# Designing a minibinder against 2-amino-4-hydroxy-6-hydroxymethyldihydropteridine pyrophosphokinase

Our target is 2-amino-4-hydroxy-6-hydroxymethyldihydropteridine pyrophosphokinase from Gammaproteobacteria.

Target sequence: MKYATAYIGLGANLGDPVQQLHQALAAITRLTGTKLVQASSFYRNPAIGPEQPDYVNAVAEILTSLAPLDLLDALQAVERKAGRRREYEQRWGPRPLDLDILLYDNKVIEHERLVVPHVEMRHRPFVIFPLLEIAPHITLPTGEPVASLAKALSPECLRKI

Starting binder sequence: QRRKSYAERFLEFLARFLREFEREMRERGNGMSREERKEEFARRFDEFMERFEEFMEELERRQ

Every structure and every verdict on binding here comes from computation, not from experiment.

## The inner faces of the binder's helices

We begin on the binder's second helix, with Phe45 to Gln. In the starting design, which is our working design for now, this ring lies against the target's Thr29, Lys35 and Leu36, where helix and strand residues come together.

The variant ranks far worse. It has no reliable bound arrangement, so there are no new contacts to inspect. We can infer that the ring covers a largely nonpolar patch, and that a flexible amide covers it poorly while bringing polar atoms that need partners.

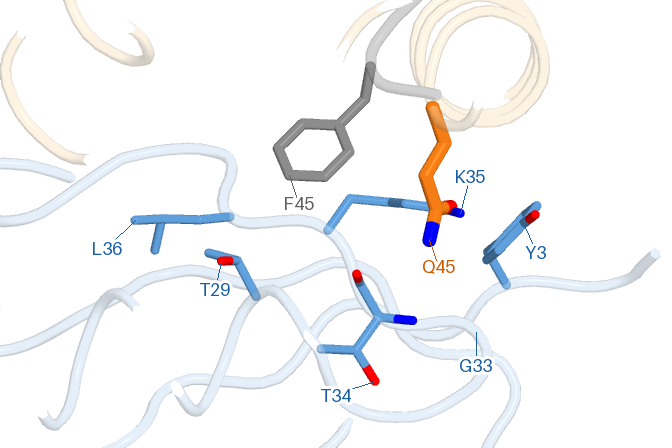
Binder Phe45 to Gln, overlaid on the earlier design's pose near target Thr29, Lys35 and Leu36, with the old side chain gray, the new one orange and target residues blue. Dashes in these pictures mark polar contacts in a single prediction; some don't hold up in repeat predictions, and the text doesn't count them.

Over on the binder's first helix, take Leu11 to Val. The leucine rests against His22 and Leu25, both on a target helix.

Predicted affinity falls sharply, and the binder cannot be placed with any certainty. Valine is still hydrophobic, so greasiness alone seems insufficient. It is shorter, branches close to the backbone and is less comfortable in a helix, any of which could matter.

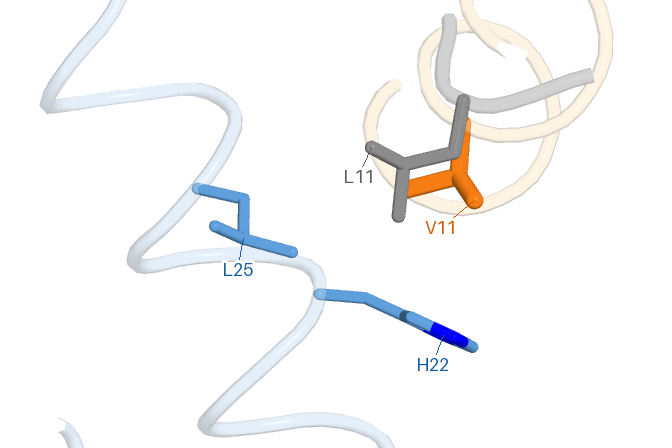
Binder Leu11 to Val, beside target His22 and Leu25.

One turn back along the binder, we swap Ala7 to Asp. The alanine's methyl group sits against the target's His22 and Gln23.

This is predicted to be strongly deleterious, with no trustworthy complex to examine. An alanine in direct contact often marks a place where two helices approach closely. Aspartate probably asks too much of that space, adding both bulk and a charge that is costly to take out of water.

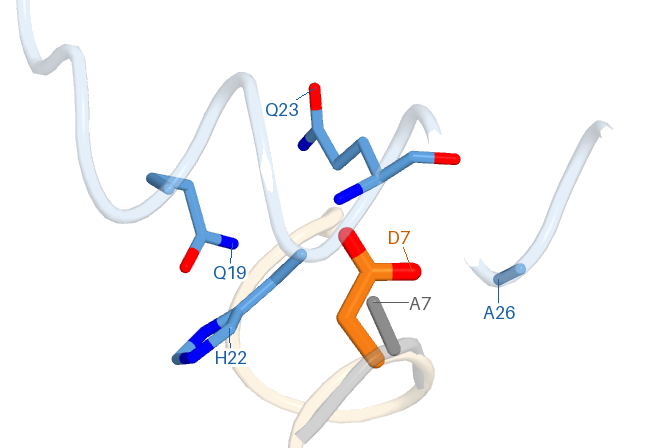
Binder Ala7 to Asp, overlaid on the earlier design's pose among target Gln19, His22, Gln23 and Ala26.

Now return to the binder ring that covers the target's Thr29, Lys35 and Leu36, and try Phe45 to Asn.

The variant underperforms badly in silico, and its docking is again unresolved. Amides of both lengths give the same answer, which suggests that this patch needs a large nonpolar surface. We keep the phenylalanine.

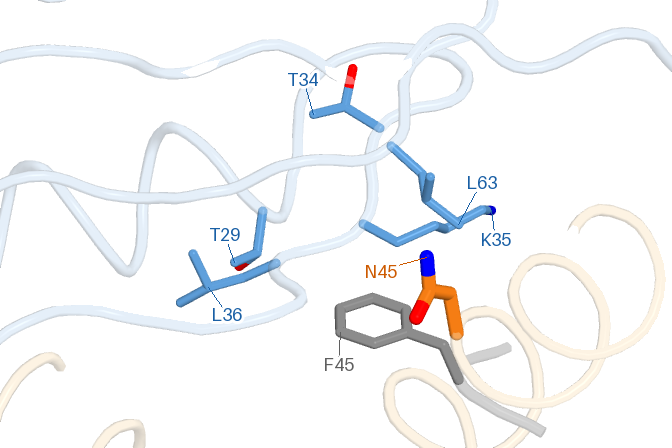
Binder Phe45 to Asn, overlaid on the earlier design's pose near target Thr29, Lys35 and Leu36.

Next door on the binder comes Asp46 to Asn. The aspartate forms a salt bridge with Lys35 on a target strand.

The variant is predicted to bind far worse, and no dependable binding mode emerges. Asparagine has nearly the same shape but no charge, so the likeliest explanation is the lost attraction to that lysine.

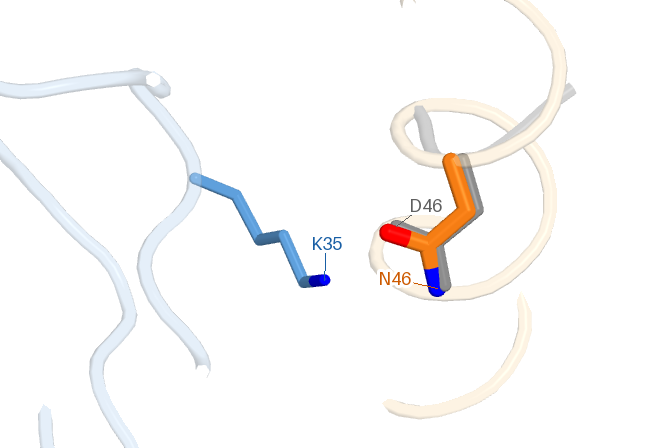
Binder Asp46 to Asn, overlaid on the earlier design's pose next to target Lys35.

## Around the target's Arg30

Further along the binder's second helix, we swap Glu53 to Asp. The glutamate makes a salt bridge with the target's Arg30.

Predicted affinity rises, and this becomes the working design. The aspartate keeps the salt bridge, and the binder's Met49 now also leans against Arg30. Perhaps the shorter acid holds the arginine where the methionine can meet it, with less flexibility of its own to give up.

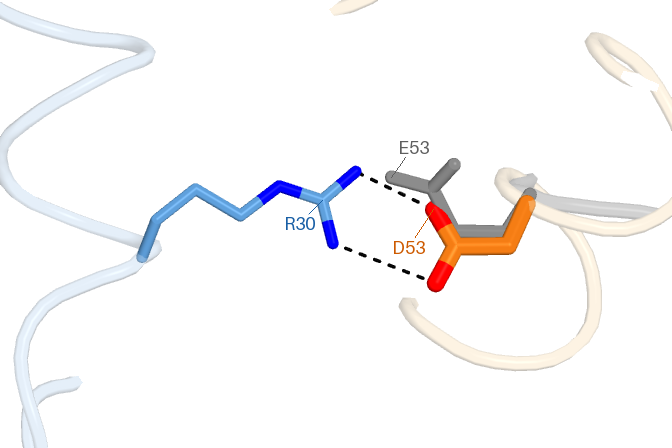
Binder Glu53 to Asp, with target Arg30.

With Asp53 in place, consider its binder neighbour, Phe52 to Leu. The phenylalanine only grazes the target's Arg30.

This variant ranks better, so we carry Leu52 forward too. The leucine itself makes no lasting contact with the target. Instead, the binder's Phe10 gains contact with target Arg30 and its Leu14 with target Thr29, while its Tyr6 loses a hydrogen bond to Arg30. The benefit looks indirect: removing a bulky ring may let the first helix settle differently against the target.

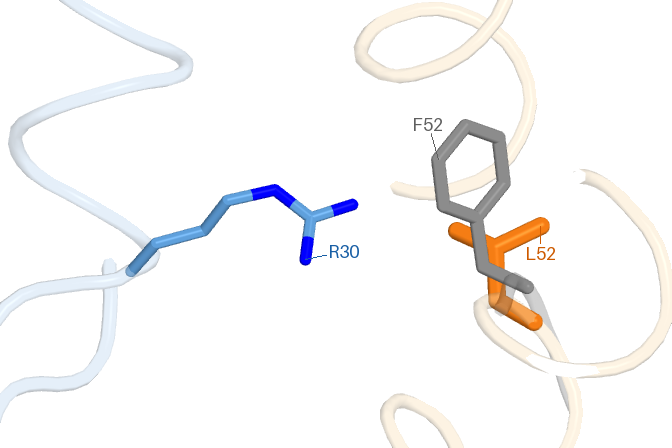
Binder Phe52 to Leu, near target Arg30.

## The target's N-terminus and strands

At the other end of the binder's second helix, we try Glu39 to Trp. In the working design, the glutamate just brushes Met1 and Tyr3 at the target's N-terminus.

The swap is predicted to be severely deleterious, and the complex is too uncertain to read. Such a faint original contact does not explain so large an effect. One possibility is that a big, rigid, hydrophobic ring is hard to accommodate at this edge.

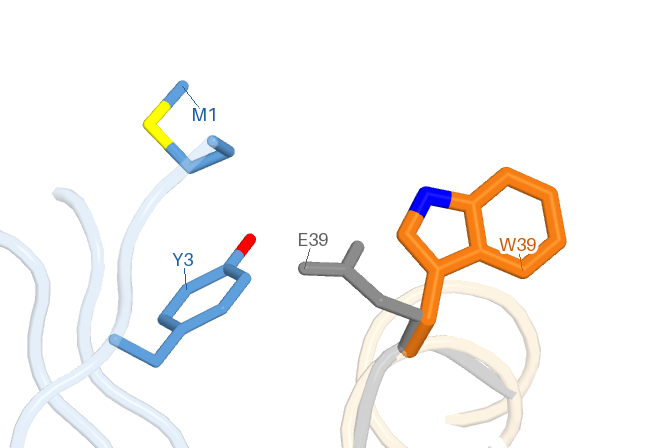
Binder Glu39 to Trp, overlaid on the earlier design's pose by target Met1 and Tyr3.

Back on the binder's first helix, we swap Leu18 to His. The leucine touches the target's strand residue Val37.

The variant ranks about the same, and the working design stays as it is. Histidine reaches both Val37 and Gln38 on the target. The binder's Lys38 now lies against target Tyr3 and hydrogen bonds to its backbone, and binder Tyr6 regains its bond to target Arg30. But the binder also gives up a hydrogen bond from Ser5 to target Gln19, along with the contacts of Ala7 with target Gln23 and Phe10 with target Arg30. Gains and losses appear to cancel.

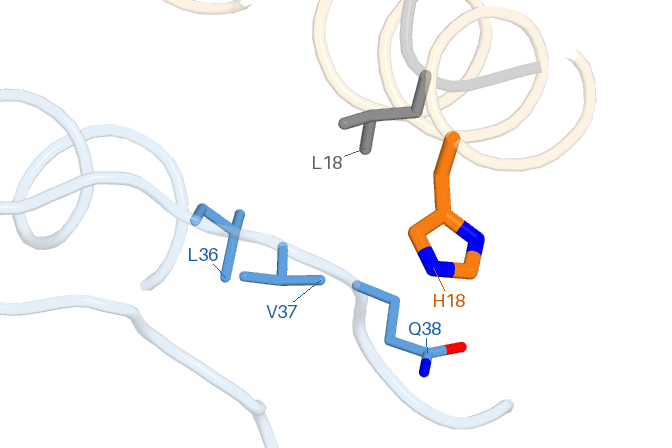
Binder Leu18 to His, alongside target Leu36, Val37 and Gln38.

What about Glu39 to Lys? This reverses the charge of the binder residue that skims the target's Met1 and Tyr3.

It is predicted to be neutral, and we keep the glutamate. The lysine has no persistent target partner. Charge evidently matters little here, so the tryptophan result more likely reflects that ring's bulk or hydrophobicity than the loss of the acid.

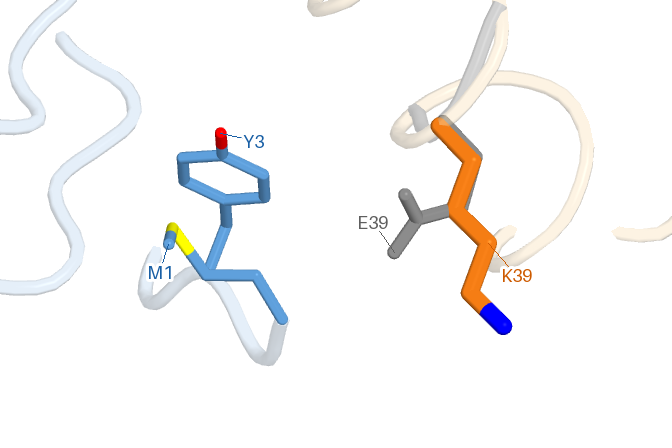
Binder Glu39 to Lys, by target Met1 and Tyr3.

Now take the binder's Leu14 to Phe. This leucine spans the target's Thr29 on the helix and Leu36 on the strand.

The variant is predicted to bind worse. The ring keeps target Leu36 and reaches Val37, but leaves Thr29. Nearby, binder Tyr6 picks up target Ala26 and a hydrogen bond to Arg30, binder Phe10 trades target Arg30 for Leu36, and binder Ser5 loses its bond to target Gln19. The larger side chain seems to shift the helix into a less favorable fit, despite the new contacts.

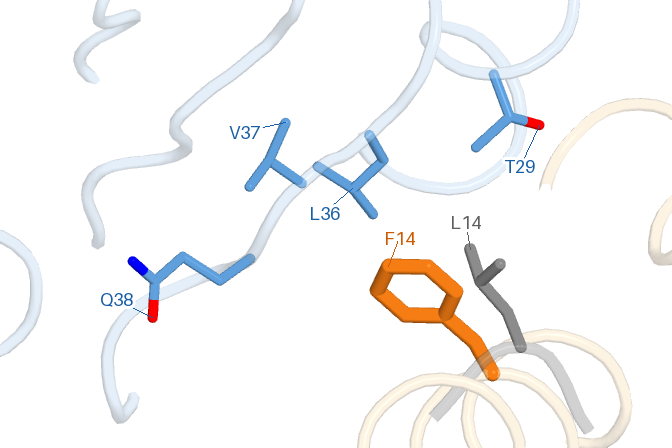
Binder Leu14 to Phe, among target Thr29, Leu36, Val37 and Gln38.

## Across the target's helix and strand surface

Near the start of the binder's first helix, we swap Glu8 to Leu. The glutamate lies against the target's His22.

Predicted affinity is essentially unchanged, so Glu8 stays. Leucine touches the same histidine and adds nothing new. That contact apparently needs no negative charge, and extra hydrophobicity earns nothing.

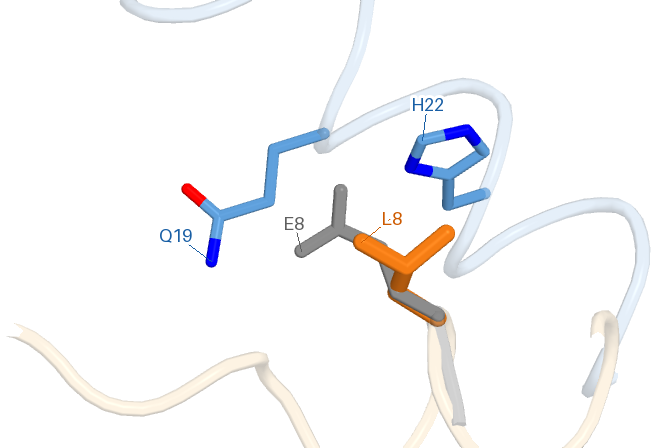
Binder Glu8 to Leu, near target Gln19 and His22.

We revisit the binder residue spanning the target's Thr29 and Leu36, this time with Leu14 to Ala.

The variant underperforms the working design in silico. Alanine has no stable target contact, and binder Phe10 comes away from target Arg30. The binder's Lys38 gains a hydrogen bond to the backbone of target Tyr3 and a salt bridge with target Asp105, apparently without making up the loss. Both the larger and the smaller replacement lose Thr29, which suggests that leucine's size suits this spot.

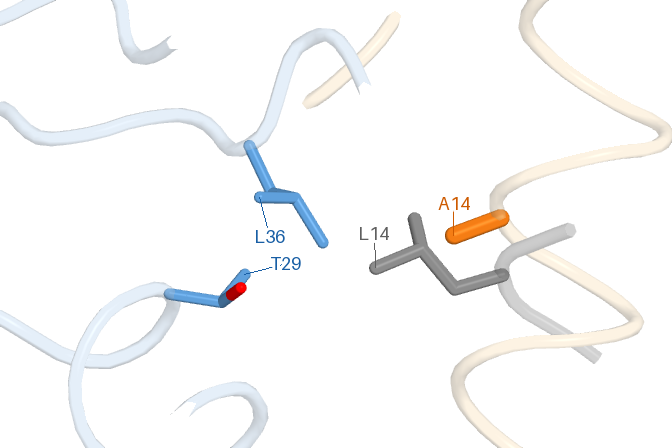
Binder Leu14 to Ala, with target Thr29 and Leu36.

On the binder's second helix, consider Phe41 to Met. The ring spreads across the target's strand residues Lys35, Val37 and Leu63.

Predicted affinity falls. Methionine holds on to Leu63 alone, although binder Lys38 gains a hydrogen bond to the backbone of target Tyr3. A slender, flexible chain probably cannot cover this surface as a broad, flat ring does.

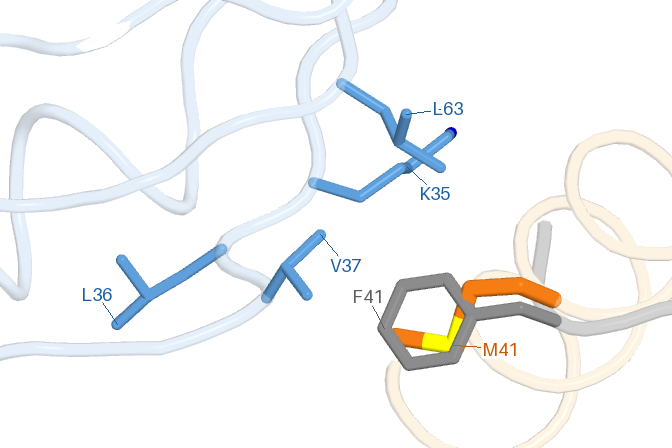
Binder Phe41 to Met, against target Lys35, Leu36, Val37 and Leu63.

Next is Leu11 to Met, at the binder position that rests on the target's His22 and Leu25.

It ranks worse, though less drastically than valine did in its own comparison. Methionine keeps target Leu25 and reaches Ala26, but lets go of His22. Elsewhere, binder Tyr6 hydrogen bonds to target Arg30 and binder Phe41 touches target Leu36. With a shorter and a longer hydrophobic residue both falling behind, the site appears to select for leucine's shape.

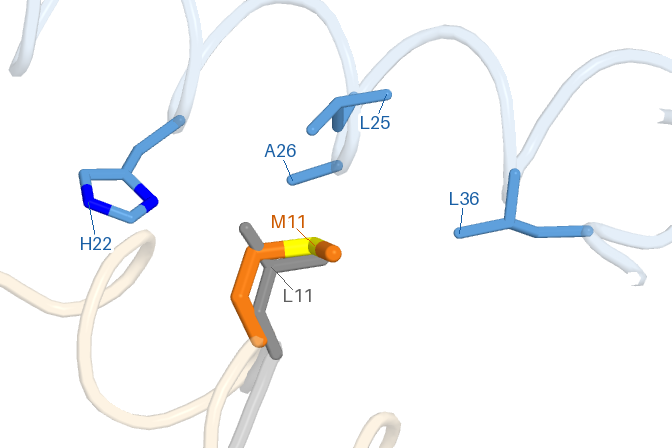
Binder Leu11 to Met, among target His22, Leu25, Ala26 and Leu36.

Now try Leu18 to Phe, where the binder's leucine meets the target's Val37.

This swap is predicted to be beneficial, and it joins the working design. Like histidine, phenylalanine reaches both Val37 and Gln38 on the target. Binder Lys38 again lies against target Tyr3 and bonds to its backbone, and here it also forms a salt bridge with target Asp105. This time no contacts are lost elsewhere. Either ring extends the interface, but the nonpolar one plausibly suits the valine better and leaves the rest of the helix undisturbed.

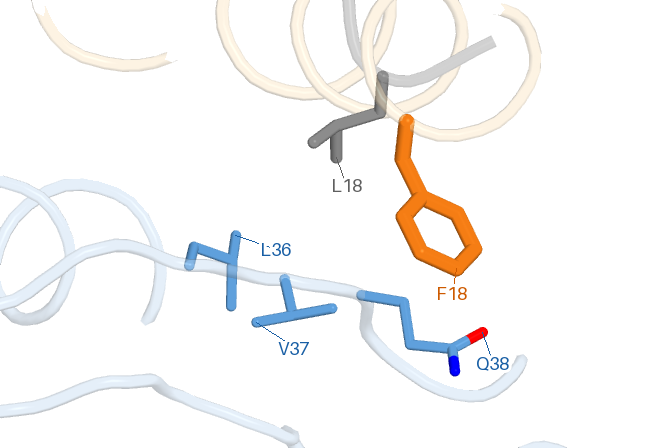
Binder Leu18 to Phe, alongside target Leu36, Val37 and Gln38.

## The whole interface

That variant is the best design overall. It carries Glu53 to Asp, Phe52 to Leu and Leu18 to Phe, ranks far better than the starting design, and has a confidently predicted interface.

Final binder sequence: QRRKSYAERFLEFLARFFREFEREMRERGNGMSREERKEEFARRFDEFMERLDEFMEELERRQ

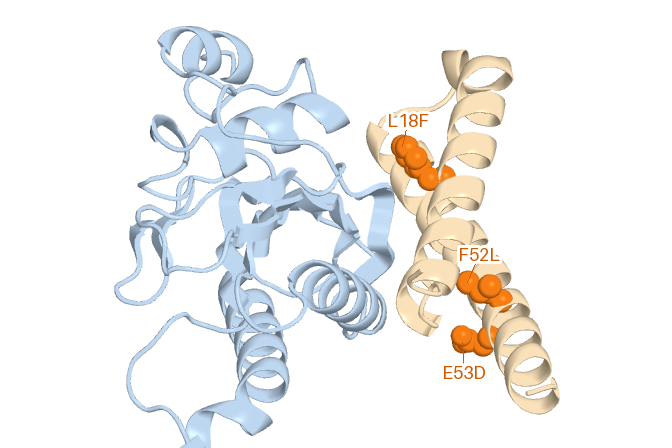
The final complex, with the target pale blue, the binder pale orange and the side chains that differ from the start as orange spheres.

So what does this target want? The predictions favor a closely fitted nonpolar face. Against the target's helix, that means a small alanine at binder position 7 and leucines at 11 and 14. Against its strands, it means phenylalanines at binder positions 18, 41 and 45. The binder's Phe10, Ala42 and Met49 complete this face, and its Lys38 reaches target Tyr3 and Asp105, though none of these is tested by a swap.

The predictions also favor acids facing the target's basic residues: binder Asp46 for Lys35, and binder Asp53, in preference to glutamate, for Arg30. At binder position 52, leucine is preferred to phenylalanine, apparently through its neighbours. Binder position 8 tolerates leucine and position 39 tolerates lysine, with no predicted gain.

What they advise against in the binder is an amide at 45, aspartate at 7, removing the charge at 46, tryptophan at 39, and resizing or reshaping the fitted side chains at 11, 14 and 41.